Designing a nanobody against an RNA-binding S4 domain protein

The target is an RNA-binding S4 domain-containing protein from Pseudomonadota: MNDDAETRIDKWLWAARFFKTRGLAKTAIDGGHVHINGTRAKPARCVHPGDTLDLTIGERKITLVVAGLSNTRGPAPVAQQLYAETPESLARAEAARAERRLGQPVRTGGRPTKRDRRAIHRFNEGADR

The starting nanobody, numbered sequentially along its chain, is: QVQLVESGGGLVQAGGSLRLSCAASGSISRDATWGWYRQAPGKQRELVAAIYARDKTNYADSVKGRFTISRDNAKNTVYLQMNSLKPGDTAVYYCNLFWFSNDIRYDYWGQGTQVTVSS

Predicted complex (target, then binder):
Amino acid sequence: MNDDAETRIDKWLWAARFFKTRGLAKTAIDGGHVHINGTRAKPARCVHPGDTLDLTIGERKITLVVAGLSNTRGPAPVAQQLYAETPESLARAEAARAERRLGQPVRTGGRPTKRDRRAIHRFNEGADR
Amino acid sequence: QVQLVESGGGLVQAGGSLRLSCAASGSISRDATWGWYRQAPGKQRELVAAIYARDKTNYADSVKGRFTISRDNAKNTVYLQMNSLKPGDTAVYYCNLFWFSNDIRYDYWGQGTQVTVSS
Repeated sequence: MNDDAETRIDKWLWAARFFKTRGLAKTAIDGGHVHINGTRAKPARCVHPGDTLDLTIGERKITLVVAGLSNTRGPAPVAQQLYAETPESLARAEAARAERRLGQPVRTGGRPTKRDRRAIHRFNEGADR
Repeated sequence: QVQLVESGGGLVQAGGSLRLSCAASGSISRDATWGWYRQAPGKQRELVAAIYARDKTNYADSVKGRFTISRDNAKNTVYLQMNSLKPGDTAVYYCNLFWFSNDIRYDYWGQGTQVTVSS
């Protein structure tokens, strides 16, 4: 069986650059922070294209669709093609950013930048899927 | 080796409709992702719509409710139904197809088809 037919979720999360190591990904899975198609994931679970993942990373809750499989960790632009964040997840992230601005002293220009840019291409995703 | 050929572009009045097609020659993965991108003069190429495995779809905010992506796996073809067209939809539309197999990325682009929406 080809490796591209089966990729364990801990390896996939590492390959997609959600975690720096497979060990950190496994810890998040064991902690209940990863769901596949609505069901809590287990470390041995494999992912397939079309699966919906719900991830909790820090205070962020991310919902995405698996678009491809990989057993290697490539550069960020390649890793970002492995998934697509859902429009609801993107709207949630934008709302959270707006709330943080309201809770801070007003500043024109000069905002802290979000330097994790795995999601640059997500801003155009559909709303009702 | 895969080649993509887009068709269905042209000139249309605002409010009108067009259907773009993109056919792939050669062998492609059933798990491949198809995308439609567009690029207006002087602008960055932007994603318009994508269809993933198991028919999951994503759309740009600017086209939601007006455009529908679909595919016919028997014909190795993706479609973009574009309704309620606006002058701002004027661009060259590109078909993209990609998948991963054995850690190799296969990524193909069409040559583009012009869509022009007059007011």

All structures and outcomes here are computed predictions, not experimental measurements.

Does the Y59F, S101D variant hold the target as well as the starting sequence? Prediction: No, far less well. The binder's Tyr59 (CDR2) has no steady contact, its Ser101 (CDR3) only grazes target Asp4, and the variant finds no reliable pose. Asp101 may repel Asp4, though neither mutation is tested alone.

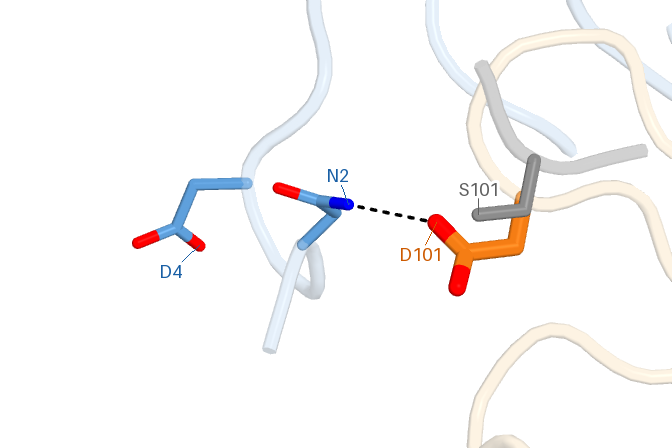
S101D beside target Asn2 and Asp4, with the old side chain gray, the new one orange and target residues blue. Here and below, any dashes link polar atoms that lie close in one sampled model; a bond that most other predictions lack is treated as absent in the text.

Is the Y52A, R54Y variant worse at binding than the parent sequence? Prediction: Yes, far worse. In the parent's CDR2, Tyr52 rests against target Ala67 and Ala84, while Arg54 touches Gly50 and forms a salt bridge with Asp51. Losing both a ring and a charge pair plausibly explains why no convincing pose remains.

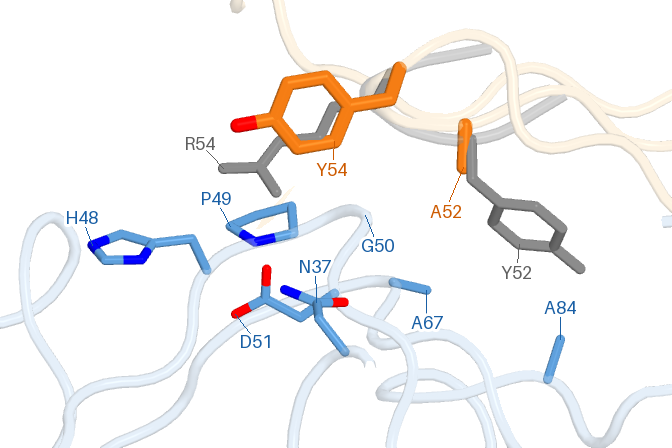
R54Y and Y52A overlaid on the parent's pose, with target Gly50, Asp51, Ala67 and Ala84.

Tighter or looser binding after K56L and F100N? Prediction: Much looser. The binder's Lys56 (CDR2) hydrogen-bonds to target Thr52 and touches Val65, and its Phe100 (CDR3) lies against target Gly68 and Leu82. The variant's placement is uncertain. Leucine cannot make that hydrogen bond, and small, polar asparagine probably replaces the ring poorly.

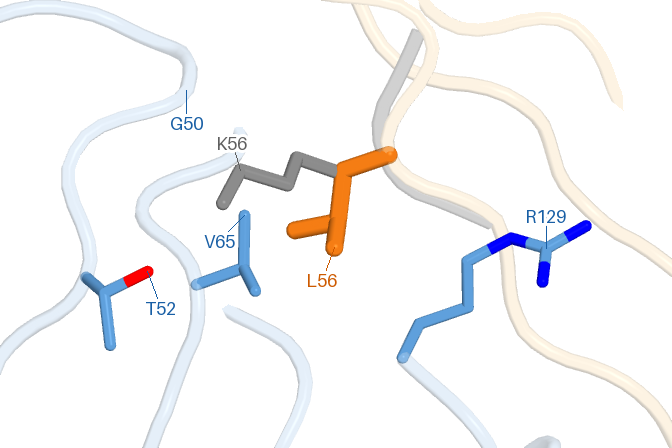
K56L overlaid on the parent's pose, near target Gly50, Thr52 and Val65.

What do N58Q and Y59N do to binding? Prediction: They impair it. The binder's Asn58 (CDR2) only brushes target Ala84, Glu85 and Pro87, and its Tyr59 has no lasting contact. The variant lacks a dependable pose, which such sparse contacts do not explain.

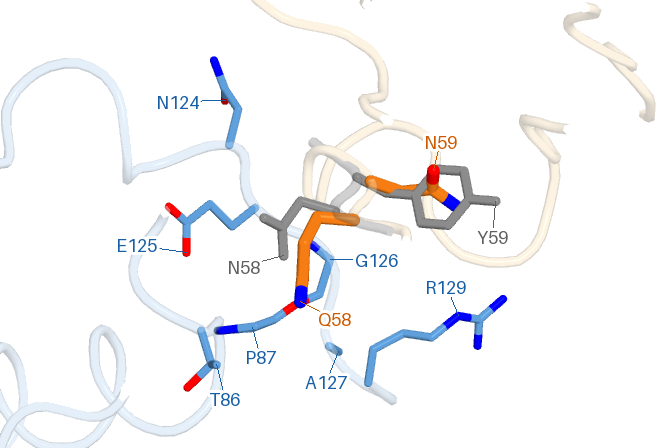
N58Q and Y59N overlaid on the parent's pose, with target Thr86, Pro87 and Asn124.

Does the T57D, Y59D variant gain or lose affinity? Prediction: It loses a great deal. Neither CDR2 residue steadily touches the target in the parent, so lost contacts cannot explain the unsettled pose. Every variant replacing binder Tyr59 has fared worse, perhaps because it supports the loop, but each carries another mutation.

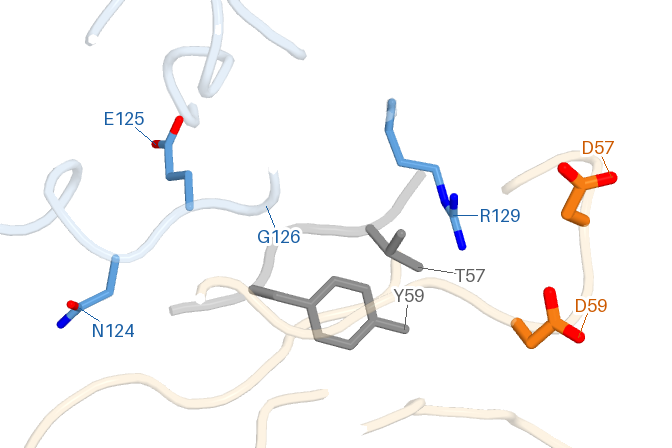
Y59D and T57D overlaid on the parent's pose, with target Asn124, Glu125 and Arg129.

Is the Y52N, D103A variant worth pursuing? Prediction: No, it binds far worse, without a trustworthy pose. Asparagine removes the binder's ring from target Ala67 and Ala84, while alanine cannot reproduce the side-chain hydrogen bond from Asp103 (CDR3) to the backbone of target Asn71. Either loss could matter.

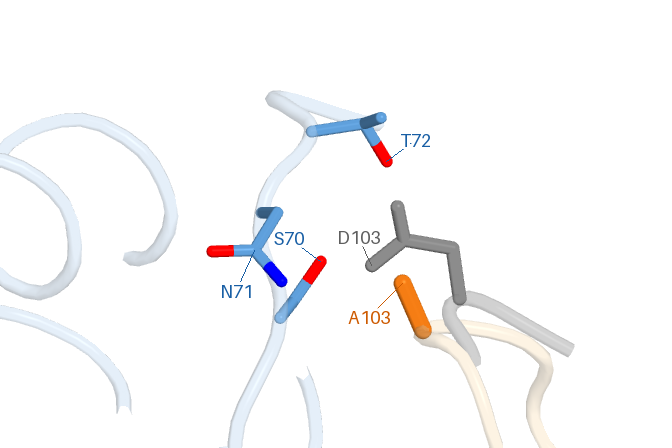
D103A overlaid on the parent's pose, beside target Ser70, Asn71 and Thr72.

Does the Y52F, F100W variant hold on as well as the parent? Prediction: Yes, and far better, so it becomes the parent sequence. Binder Phe52 keeps target Ala67 and Ala84 and adds Val65 and Phe123, while Trp100 keeps target Gly68 and Leu82 and adds Gln81. Shedding a hydroxyl may suit the nonpolar patch, and the larger indole may cover more surface, but the credit cannot be divided.

The pose also shifts. Binder Asn58 meets target Pro87, binder Phe98 meets target Ala67, and binder Lys64 forms a salt bridge with target Glu88. The binder's Arg54 leaves target Gly50, and its Arg105 loses a hydrogen bond to target Gln81.

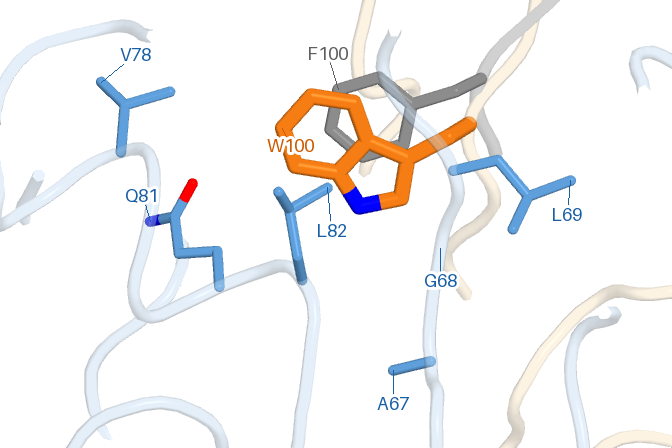
F100W among target Gly68, Val78, Gln81 and Leu82.

Is the D31Y, R105Y variant worse at binding than this parent? Prediction: Yes, far worse. Binder Asp31 (CDR1) touches target Pro49, and binder Arg105 (CDR3) lies along target Gln81. With tyrosines at both positions no reliable pose emerges, and either ring might be responsible.

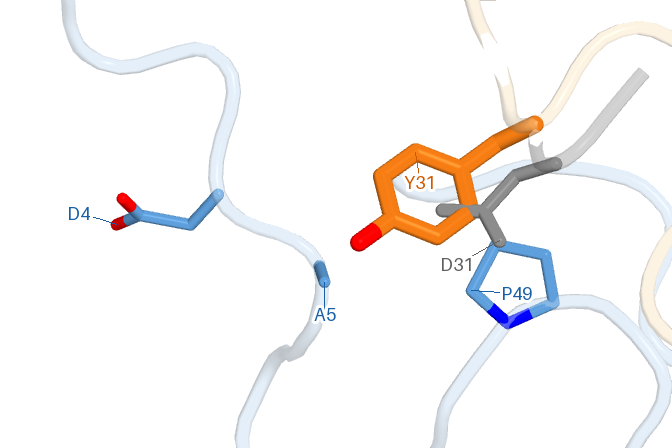
D31Y near target Asp4, Ala5 and Pro49.

Tighter or looser binding after N58L and R105Y? Prediction: Much looser. The binder residues that touched target Pro87 and Gln81 are both replaced, and the placement is again uncertain. Suspicion falls on the recurring R105Y, which exchanges a flexible, positive side chain for a rigid, neutral ring.

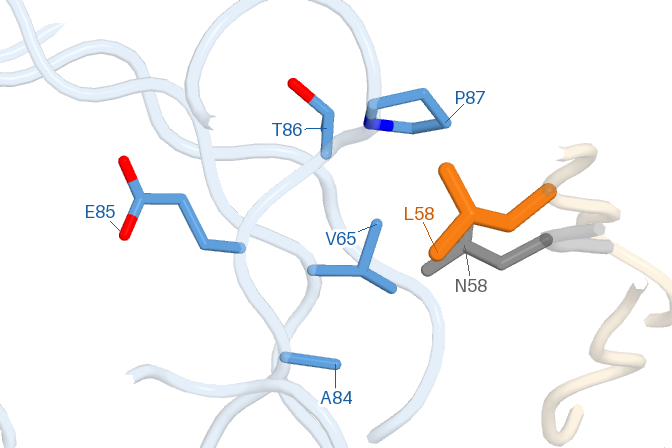
N58L near target Val65, Thr86 and Pro87.

What do D103S and R105Y do to binding? Prediction: They impair it greatly, leaving no dependable pose. In this parent, Asp103 hydrogen-bonds to target Ser70 and the Asn71 backbone. Shorter serine might weaken those links, but R105Y is again the common factor.

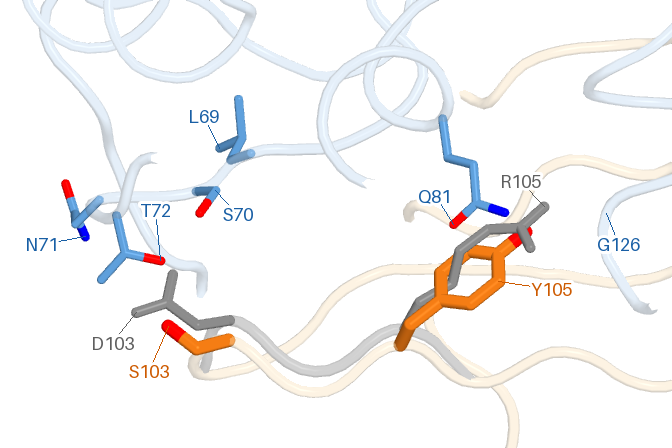
R105Y and D103S overlaid on the parent's pose, with target Ser70, Asn71 and Gln81.

Does the D31Y, N58L variant gain or lose affinity? Prediction: It gains affinity, and both mutations enter the parent sequence. Binder Tyr31 keeps target Pro49 and adds Asp3, while Leu58 trades target Pro87 for Val65 and Thr86. Binder Trp100 also reaches target Val78 and hydrogen-bonds to the Gln81 backbone. Added nonpolar contact probably helps. Since each mutation fared badly alongside R105Y, that replacement looks like the cause of those losses.

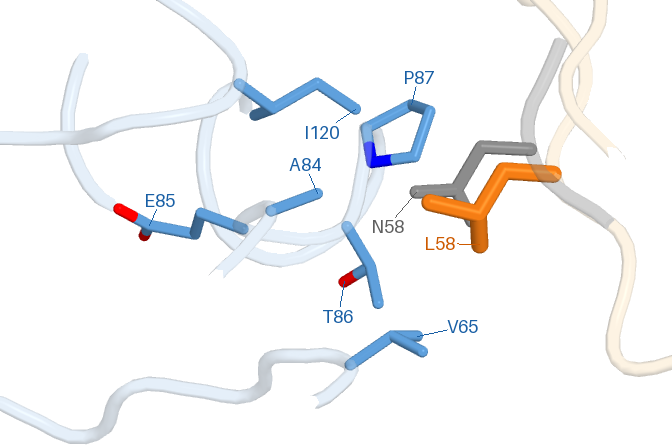
N58L among target Val65, Ala84, Thr86 and Pro87.

Is the N102R, D103S variant worth pursuing? Prediction: Yes, it binds better and becomes the parent sequence. Binder Asn102 (CDR3) only grazed target Asn2, whereas Arg102 makes a backbone hydrogen bond with target Asp4, and neighboring Ser101 now bonds to Asp4 too. Binder Ser103 keeps the bond to the target's Asn71 backbone but merely touches Ser70. A more positive loop may suit the target's acidic N-terminus, although no new salt bridge appears.

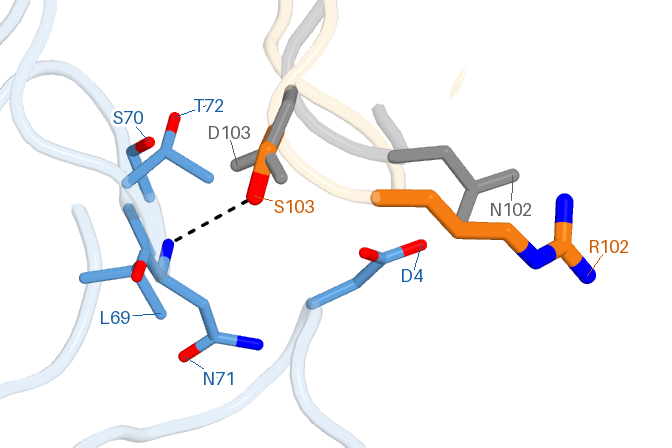
D103S and N102R with target Asp4, Ser70 and Asn71.

Does the F52W, F98I variant hold on as well as the parent? Prediction: No, far less well, and no convincing pose is found. The parent's Phe52 covers target Val65, Ala67 and Ala84, and its Phe98 (CDR3) also meets Ala67. Tryptophan may crowd this patch, or isoleucine may leave a gap.

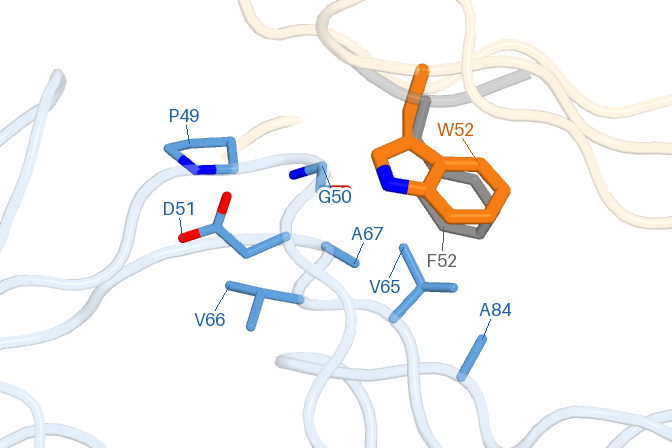
F52W overlaid on the parent's pose, near target Val65, Ala67 and Ala84.

Is the Y31S, R54G variant worse at binding than the parent? Prediction: Yes, far worse. Binder Tyr31 now spans target Asp4, Ala5 and Pro49, but serine retains only Pro49. Glycine forfeits Arg54's salt bridge to target Asp51 and its hydrogen bond to the Pro49 backbone. Binder Ser101 also releases target Asp4, and a new bond from Ser103 to target Ser70 apparently cannot compensate.

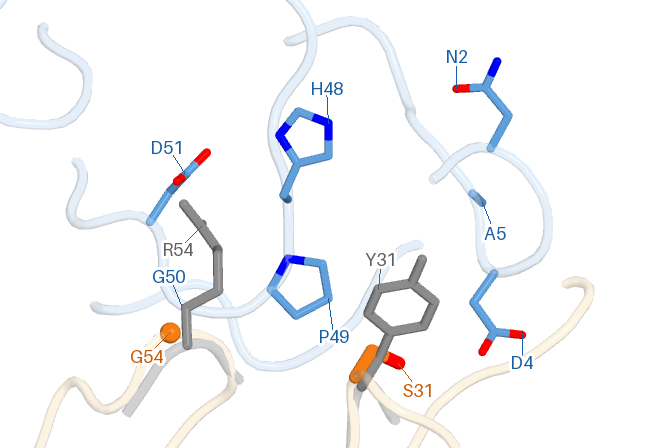
Y31S and R54G with target Asp4, Ala5, Pro49 and Asp51.

Tighter or looser binding after S103N and R105I? Prediction: Much looser. Binder Asn103 keeps the bond to the target's Asn71 backbone and adds one to Ser70. Ile105 still touches target Gln81 but lacks the hydrogen bond that Arg105 now makes to its backbone. The pose shifts, and binder Tyr31 leaves target Asp4. Losing arginine is the likelier cause, given the R105Y variants.

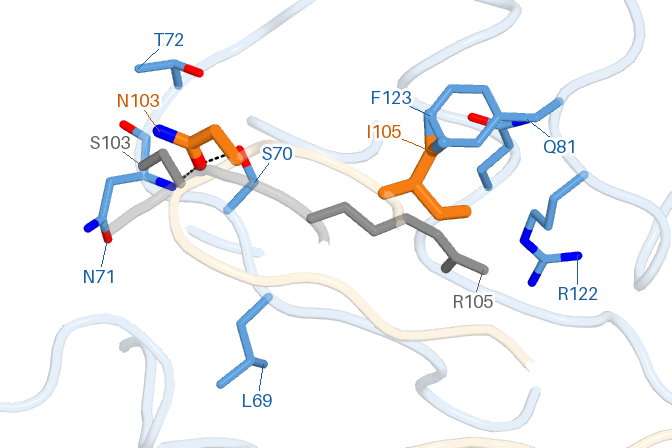
S103N and R105I with target Ser70, Asn71 and Gln81.

The best design overall carries D31Y, Y52F, N58L, F100W, N102R and D103S, and has a confidently modelled interface and far better predicted binding than the start: QVQLVESGGGLVQAGGSLRLSCAASGSISRYATWGWYRQAPGKQRELVAAIFARDKTLYADSVKGRFTISRDNAKNTVYLQMNSLKPGDTAVYYCNLFWWSRSIRYDYWGQGTQVTVSS

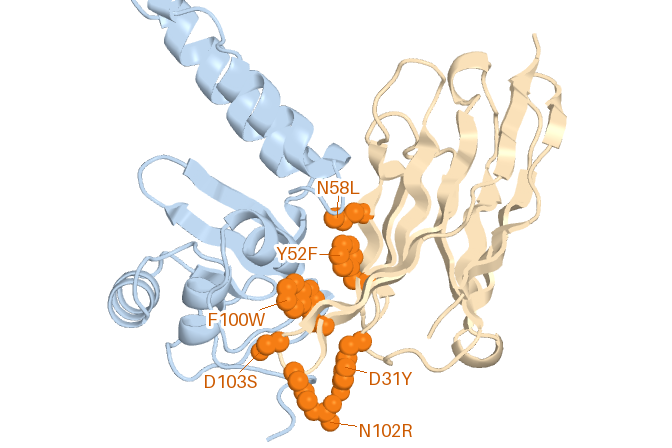
The final complex, with the target pale blue, the binder pale orange and the side chains that differ from the start as orange spheres.

The predictions favor a nonpolar center, with binder Phe52, Leu58 and Phe98 covering the target's Val65, Ala67 and Ala84 patch, and a large ring, Trp100, against target Gly68, Gln81 and Leu82. At the edge they favor an aromatic residue, binder Tyr31, over target Pro49.

They also favor polar anchors: binder Arg54 paired with target Asp51, Arg105 at target Gln81, Ser101 and Arg102 beside target Asp4, and a small hydrogen-bonding residue, Ser103, at the target's Asn71 backbone. Binder Lys56 and Tyr59 seem best retained.

The changes to avoid are replacing either binder Arg54 or Arg105, shrinking or enlarging the ring at 52, giving up the rings at 98 and 100, and adding acidic residues at 57, 59 or 101. Because every variant pairs its mutations, these single-position preferences remain inferences.